# Editing a minibinder against HupF

The target is the hydrogenase assembly protein HupF from Pseudomonadota.

Target sequence: MCLAHPMKVLSLEGPSSAICDHAGKAQRVDIAFIDELAPGDWVTVHLGIAREKVSEADARQITDALSALDMVRRGETDIDHLFADLVDREPPRPPVSGPRDES

Starting binder: HERRKIRRILRYLRRRVRRLRRRGLDEEELDYIEDMIDELFERVDDVSAEEIRELLEIIILLAIMLIYIRSGGSKAQLRVYREEVDRILQ

All structures and binding effects here come from computation rather than measurement.

## Variant 1

Problem: The starting binder is the first incumbent, the design to beat. Its Ile9 touches target Phe83, its Leu56 touches Val72, Thr77 and Ile79, and its Ser74 hydrogen-bonds to Glu52. What do I9L, L56R and S74L do?

Solution: They are predicted to be harmless, but without a gain the incumbent stays. Binder Leu9 and Leu74 keep the same partners. Arg56 trades target Thr77 and Ile79 for a salt bridge to Asp80, which may compensate.

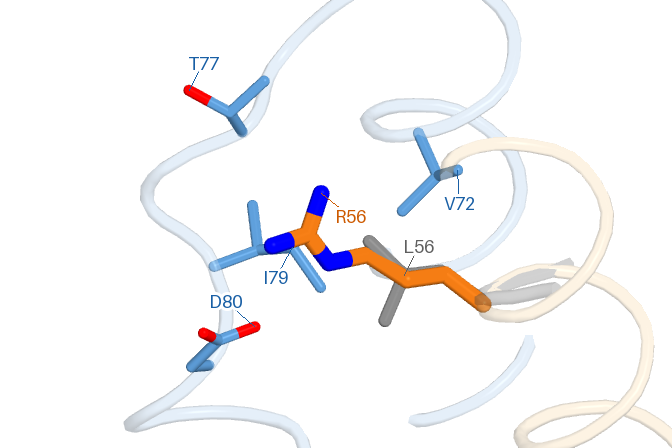
L56R, with the old side chain gray, the new orange, and target Val72, Thr77, Ile79 and Asp80 blue. Throughout, dashed lines are the polar contacts of just the one model drawn; the discussion ignores those that don't recur across predictions.

## Variant 2

Problem: Binder Glu2 and Gly72 only graze target Thr77 and Glu52, respectively. How do E2Y and G72Y fare?

Solution: Predicted affinity holds level, and neither edit is kept. Tyr2 reaches target Ile79, apparently adding little, while Tyr72 finds no lasting partner.

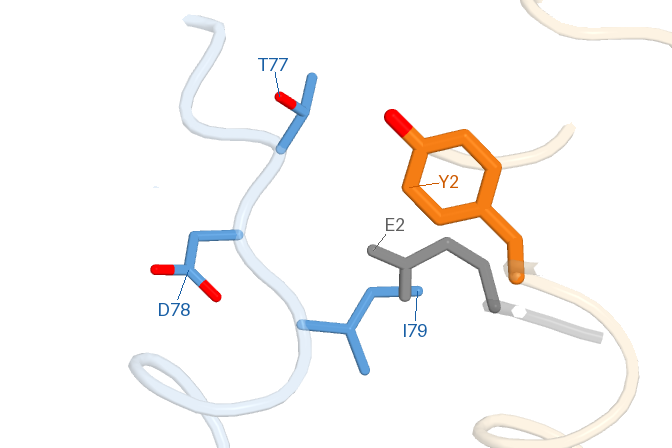
E2Y beside target Thr77, Asp78 and Ile79.

## Variant 3

Problem: Binder Arg15 brushes target Glu90, with which Arg16 forms a salt bridge. What follows from R15Y and R16Y?

Solution: The pair is predicted to be neutral, leaving the incumbent in place. The binder shifts, with Tyr16 against target Pro91 and Tyr15 unengaged. The bridge seems replaceable.

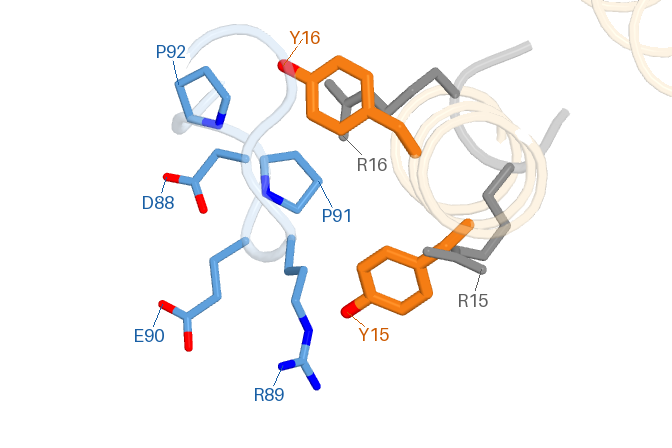
R15Y and R16Y near target Glu90 and Pro91.

## Variant 4

Problem: Binder Glu84 touches target Leu3 and pairs with Arg73, while the binder's Glu2 and Arg15 make only glancing contact. What about E2M, R15Q and E84R?

Solution: Predicted affinity hardly moves, so the incumbent remains. Met2 rests on target Thr77 and Gln15 stays marginal. Arg84 faces the like-charged target Arg73, and hydrogen bonds to target Thr44 and Glu52 disappear. The contacts do not explain this tolerance.

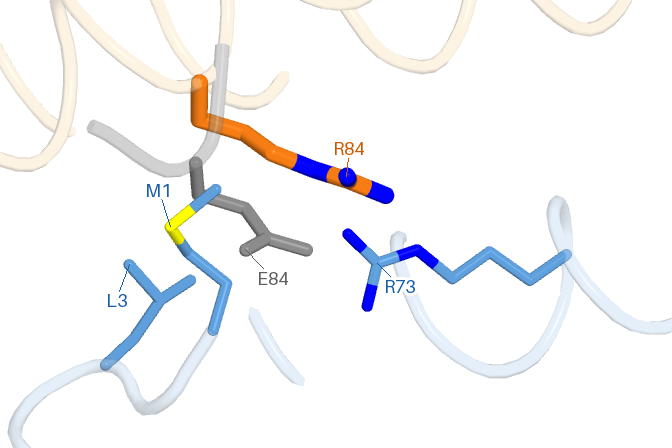
E84R with target Met1, Leu3 and Arg73.

## Variant 5

Problem: Ile60, in the binder's third helix, sits against target Ala65, Ala68, Leu69 and Phe83. What does I60W do?

Solution: It brings a large predicted loss and is discarded. Trp60 keeps both alanines but exchanges target Leu69 and Phe83 for Leu82 and Leu86. Its double ring is probably too bulky to settle into this hydrophobic patch.

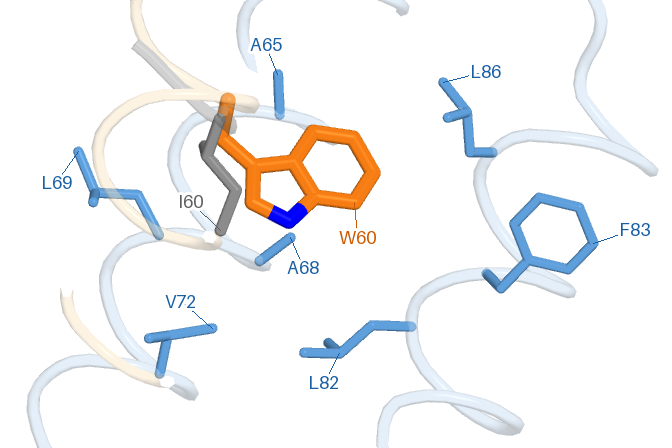
I60W among target Ala65, Ala68, Leu69, Leu82, Phe83 and Leu86.

## Variant 6

Problem: Binder Tyr12 lies against target Val87 and Glu90. How does Y12Q compare?

Solution: The edit is predicted to be harmless, though it is not adopted. Gln12 retains only target Val87, suggesting that the ring is dispensable in this design.

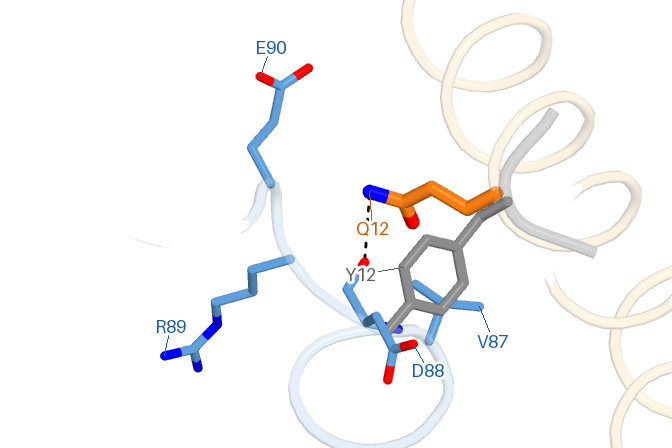
Y12Q near target Val87 and Glu90.

## Variant 7

Problem: Binder Ile9 touches target Phe83, and binder Gln77 touches and hydrogen-bonds to target Thr44. What happens with I9Y and Q77N?

Solution: Predicted affinity increases, and this becomes the incumbent. Tyr9 spans target Ile79, Asp80 and Phe83, hydrogen-bonding to Asp80. The shorter Asn77 touches target Ala4 and hydrogen-bonds to Thr44 and Glu52. Tyrosine's ring and hydroxyl plausibly suit its partly oily, partly charged surroundings, but either edit could be responsible.

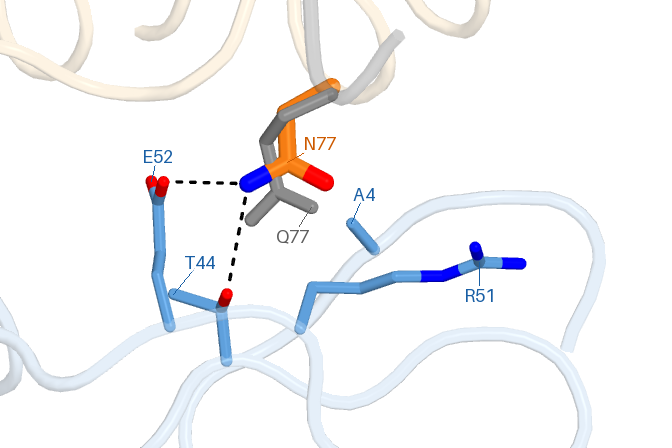
Q77N with target Ala4, Thr44, Arg51 and Glu52.

## Variant 8

Problem: Binder Arg8 forms a salt bridge with target Asp80, and binder Ile64 rests on target Ala65 and Leu66. What do R8K and I64Y do?

Solution: They are predicted to be very harmful and are dropped. Lys8 preserves the bridge. Tyr64 trades target Leu66 for Ile62, and binder Tyr68 and Tyr81 lose target Thr44 and Ala4, respectively. Crowding by the new ring is a likely cause, although it is not tested alone.

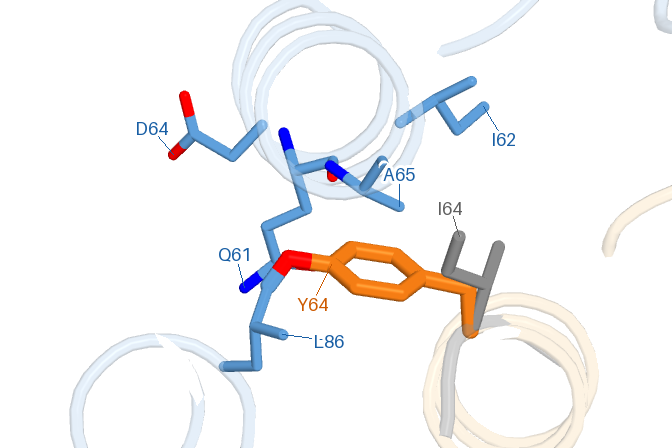
I64Y near target Ile62 and Ala65, with the old binder overlaid on the new pose.

## Variant 9

Problem: Binder Lys5 grazes target Asp78 and Asp80. The binder's Leu56 touches target Val72, Thr77 and Ile79, and its Arg70 bonds with Asp58 and Gln61. How do K5F, L56F and R70P fare?

Solution: Predicted affinity decreases, so the incumbent stands. Phe56 loses target Thr77, and neither Phe5 nor Pro70 holds a contact. Proline removes a salt bridge and a hydrogen bond and may distort the helix, though its share of the loss is unknown.

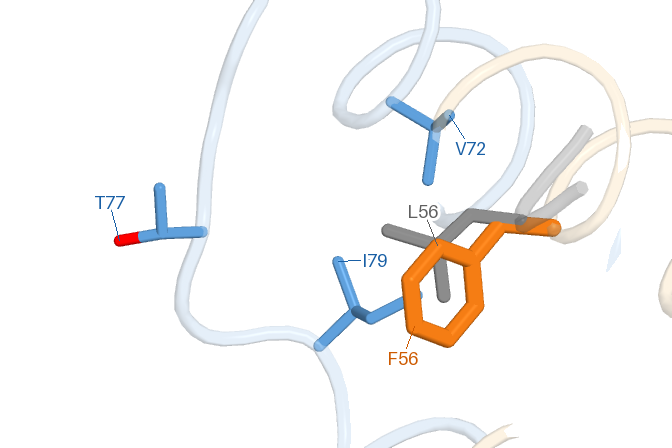
L56F against target Val72, Thr77 and Ile79.

## Variant 10

Problem: Binder Ala63 scarcely reaches target Leu86, Ser74 has a backbone hydrogen bond with target Glu52, and Val80 touches target Leu3 and His46. What comes of A63K, S74P and V80I?

Solution: The result is a predicted gain, and all three carry forward. Lys63 lies along target Leu82 and Phe83, hydrogen-bonding to the Leu82 backbone. Pro74 rests on target Glu52, and Ile80 keeps valine's partners. Longer reach, a stiffer loop or fuller packing could each contribute.

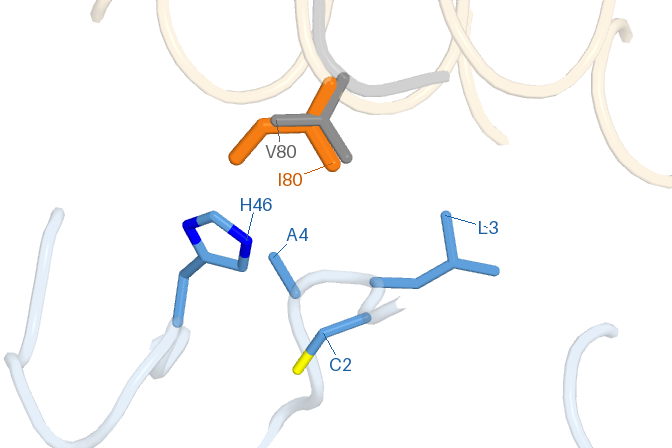
V80I beside target Leu3 and His46.

## Variant 11

Problem: Binder Glu2 now hydrogen-bonds to target Thr77. What does E2M do alone?

Solution: Predicted affinity is essentially unchanged, and Glu2 stays. Met2 merely brushes target Thr77, so this bond near the binder's tip probably matters little.

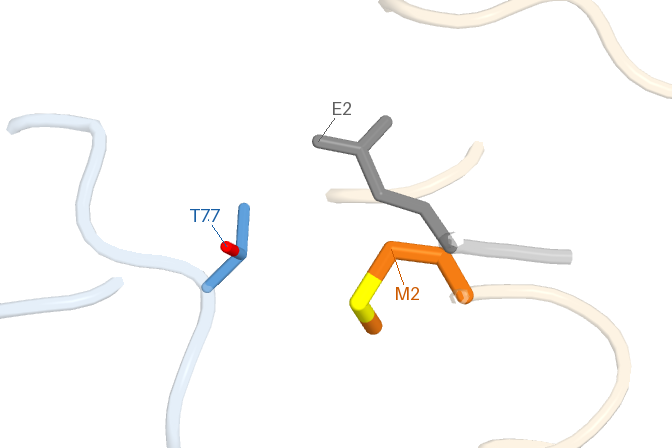
E2M next to target Thr77.

## Variant 12

Problem: Binder Tyr68 contacts target Thr44 and Ile62. What is the effect of Y68L?

Solution: It is predicted to be helpful and joins the incumbent. Leu68 keeps only target Ile62. Binder Asn77 gives up its bond to target Thr44, settles against Arg51 and Glu52, and hydrogen-bonds to the Arg51 backbone. The smaller side chain may let this region fit the target's strand better.

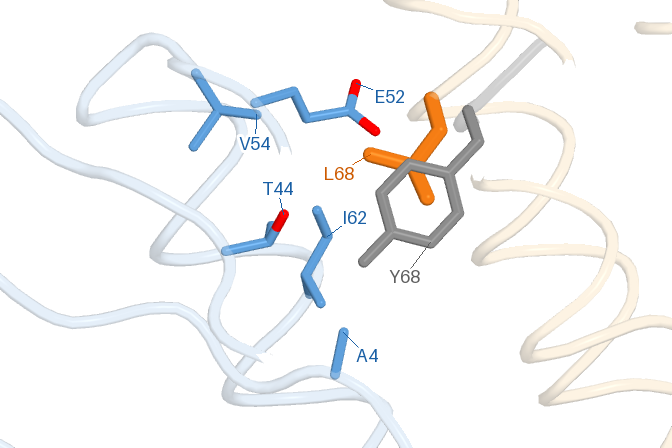
Y68L with target Thr44, Glu52 and Ile62.

## Variant 13

Problem: Binder Ile60 now touches target Ala65, Ala68, Leu69, Ile79 and Leu82, while Lys63 engages target Leu82 and Phe83. What follows from I60K and K63R?

Solution: Predicted affinity decreases sharply, and both are rejected. The binder cannot be placed reliably, so its contacts are unknown. Burying lysine's charge in a hydrophobic patch is the likeliest reason, though K63R may contribute.

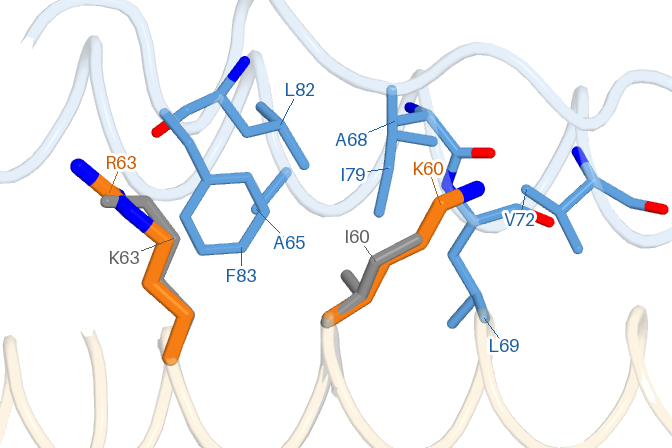
I60K and K63R overlaid on the earlier pose, near target Ala65, Leu69, Leu82 and Phe83.

## Variant 14

Problem: Binder Ile64 nestles against target Ile62, Ala65 and Leu66. How does I64M fare?

Solution: The predicted loss is large, and isoleucine stays. Met64 loses target Ile62, binder Asn77 loses its bond to the target Arg51 backbone, and binder Tyr81 stops packing against target Ala4. Methionine is also hydrophobic, so this site appears to select for shape, consistent with variant 8.

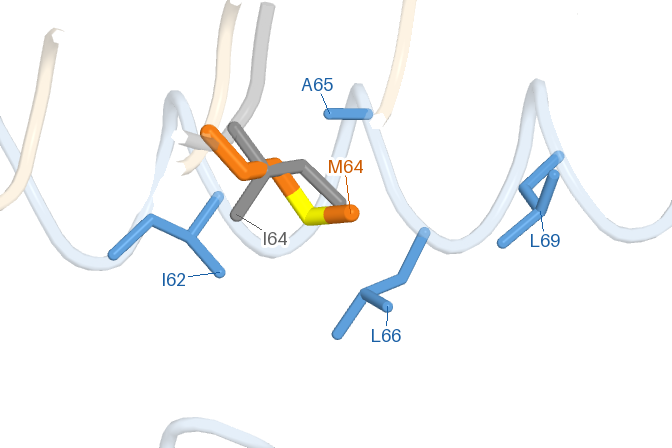
I64M among target Ile62, Ala65, Leu66 and Leu69.

## Variant 15

Problem: Binder Tyr9 engages target Ile79, Asp80 and Phe83, Ile60 fills its hydrophobic patch, and Ile80 touches target Leu3 and His46. What do Y9L, I60T and I80L do?

Solution: Together they are predicted to be strongly harmful, and none is kept. On the target, Leu9 retains just Phe83, Thr60 just Ala65 and Leu69, and Leu80 just His46. Threonine's hydroxyl may suit the patch poorly, but packing thins at all three sites, so no single edit takes the blame.

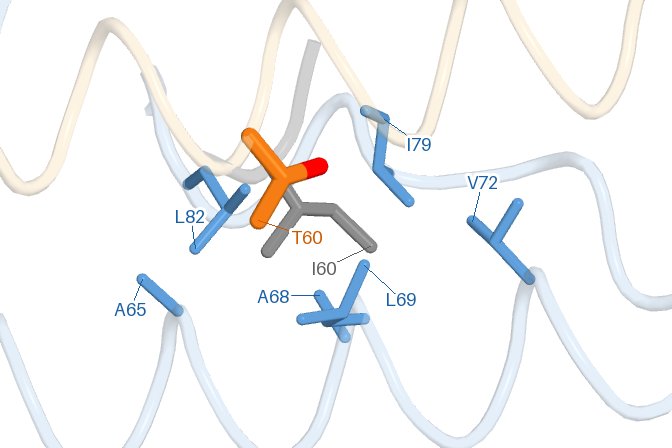
I60T facing target Ala65, Ala68, Leu69, Ile79 and Leu82.

## Variant 16

Problem: Binder Arg8 pairs with target Asp80, Arg15 has no stable partner, and Ile60 occupies the same patch. What happens with R8E, R15D and I60V?

Solution: The set is predicted to be harmless, and the incumbent remains. Neither acidic residue holds a contact, while Val60 keeps target Ala65, Leu69 and Leu82. Valine, branched and nonpolar, apparently preserves enough packing, and the Arg8 bridge seems optional.

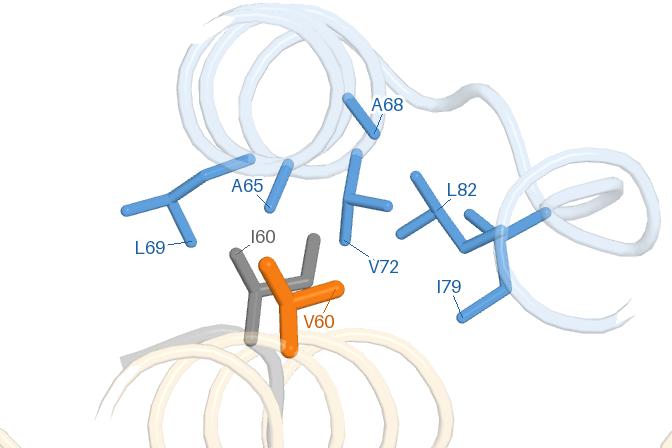
I60V facing target Ala65, Ala68, Leu69, Ile79 and Leu82.

## What HupF wants from a binder

The best design is variant 12, carrying I9Y, A63K, Y68L, S74P, Q77N and V80I, with a large predicted gain over the start.

Final binder: HERRKIRRYLRYLRRRVRRLRRRGLDEEELDYIEDMIDELFERVDDVSAEEIRELLEIIILLKIMLILIRSGGPKANLRIYREEVDRILQ

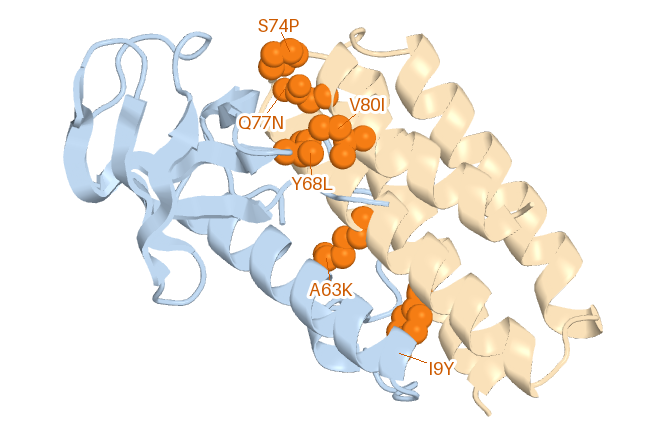
The final complex, with the target pale blue, the binder pale orange and the changed side chains as orange spheres.

Above all, the predictions favor compact, branched, nonpolar side chains on the binder's third helix. Position 60 suits isoleucine and tolerates valine against target Ala65, Leu69 and Leu82. Position 64 suits isoleucine against target Ile62, Ala65 and Leu66. At position 68, leucine is favored over tyrosine, the only predicted gain traced to one edit.

Around this core, the predictions favor two sets of binder residues that combine packing with hydrogen bonds: Tyr9 with Asn77, reaching target Asp80 and Glu52, and Lys63 with Pro74 and Ile80, reaching target Leu82, Glu52 and Leu3. Binder positions 2, 8, 12, 15, 16, 72 and 84 appear more forgiving.

The predictions argue against tryptophan at binder position 60 and methionine at 64. Less directly, through combined edits, they disfavor polar or charged residues at 60, an aromatic ring at 64, and proline in place of the helical Arg70.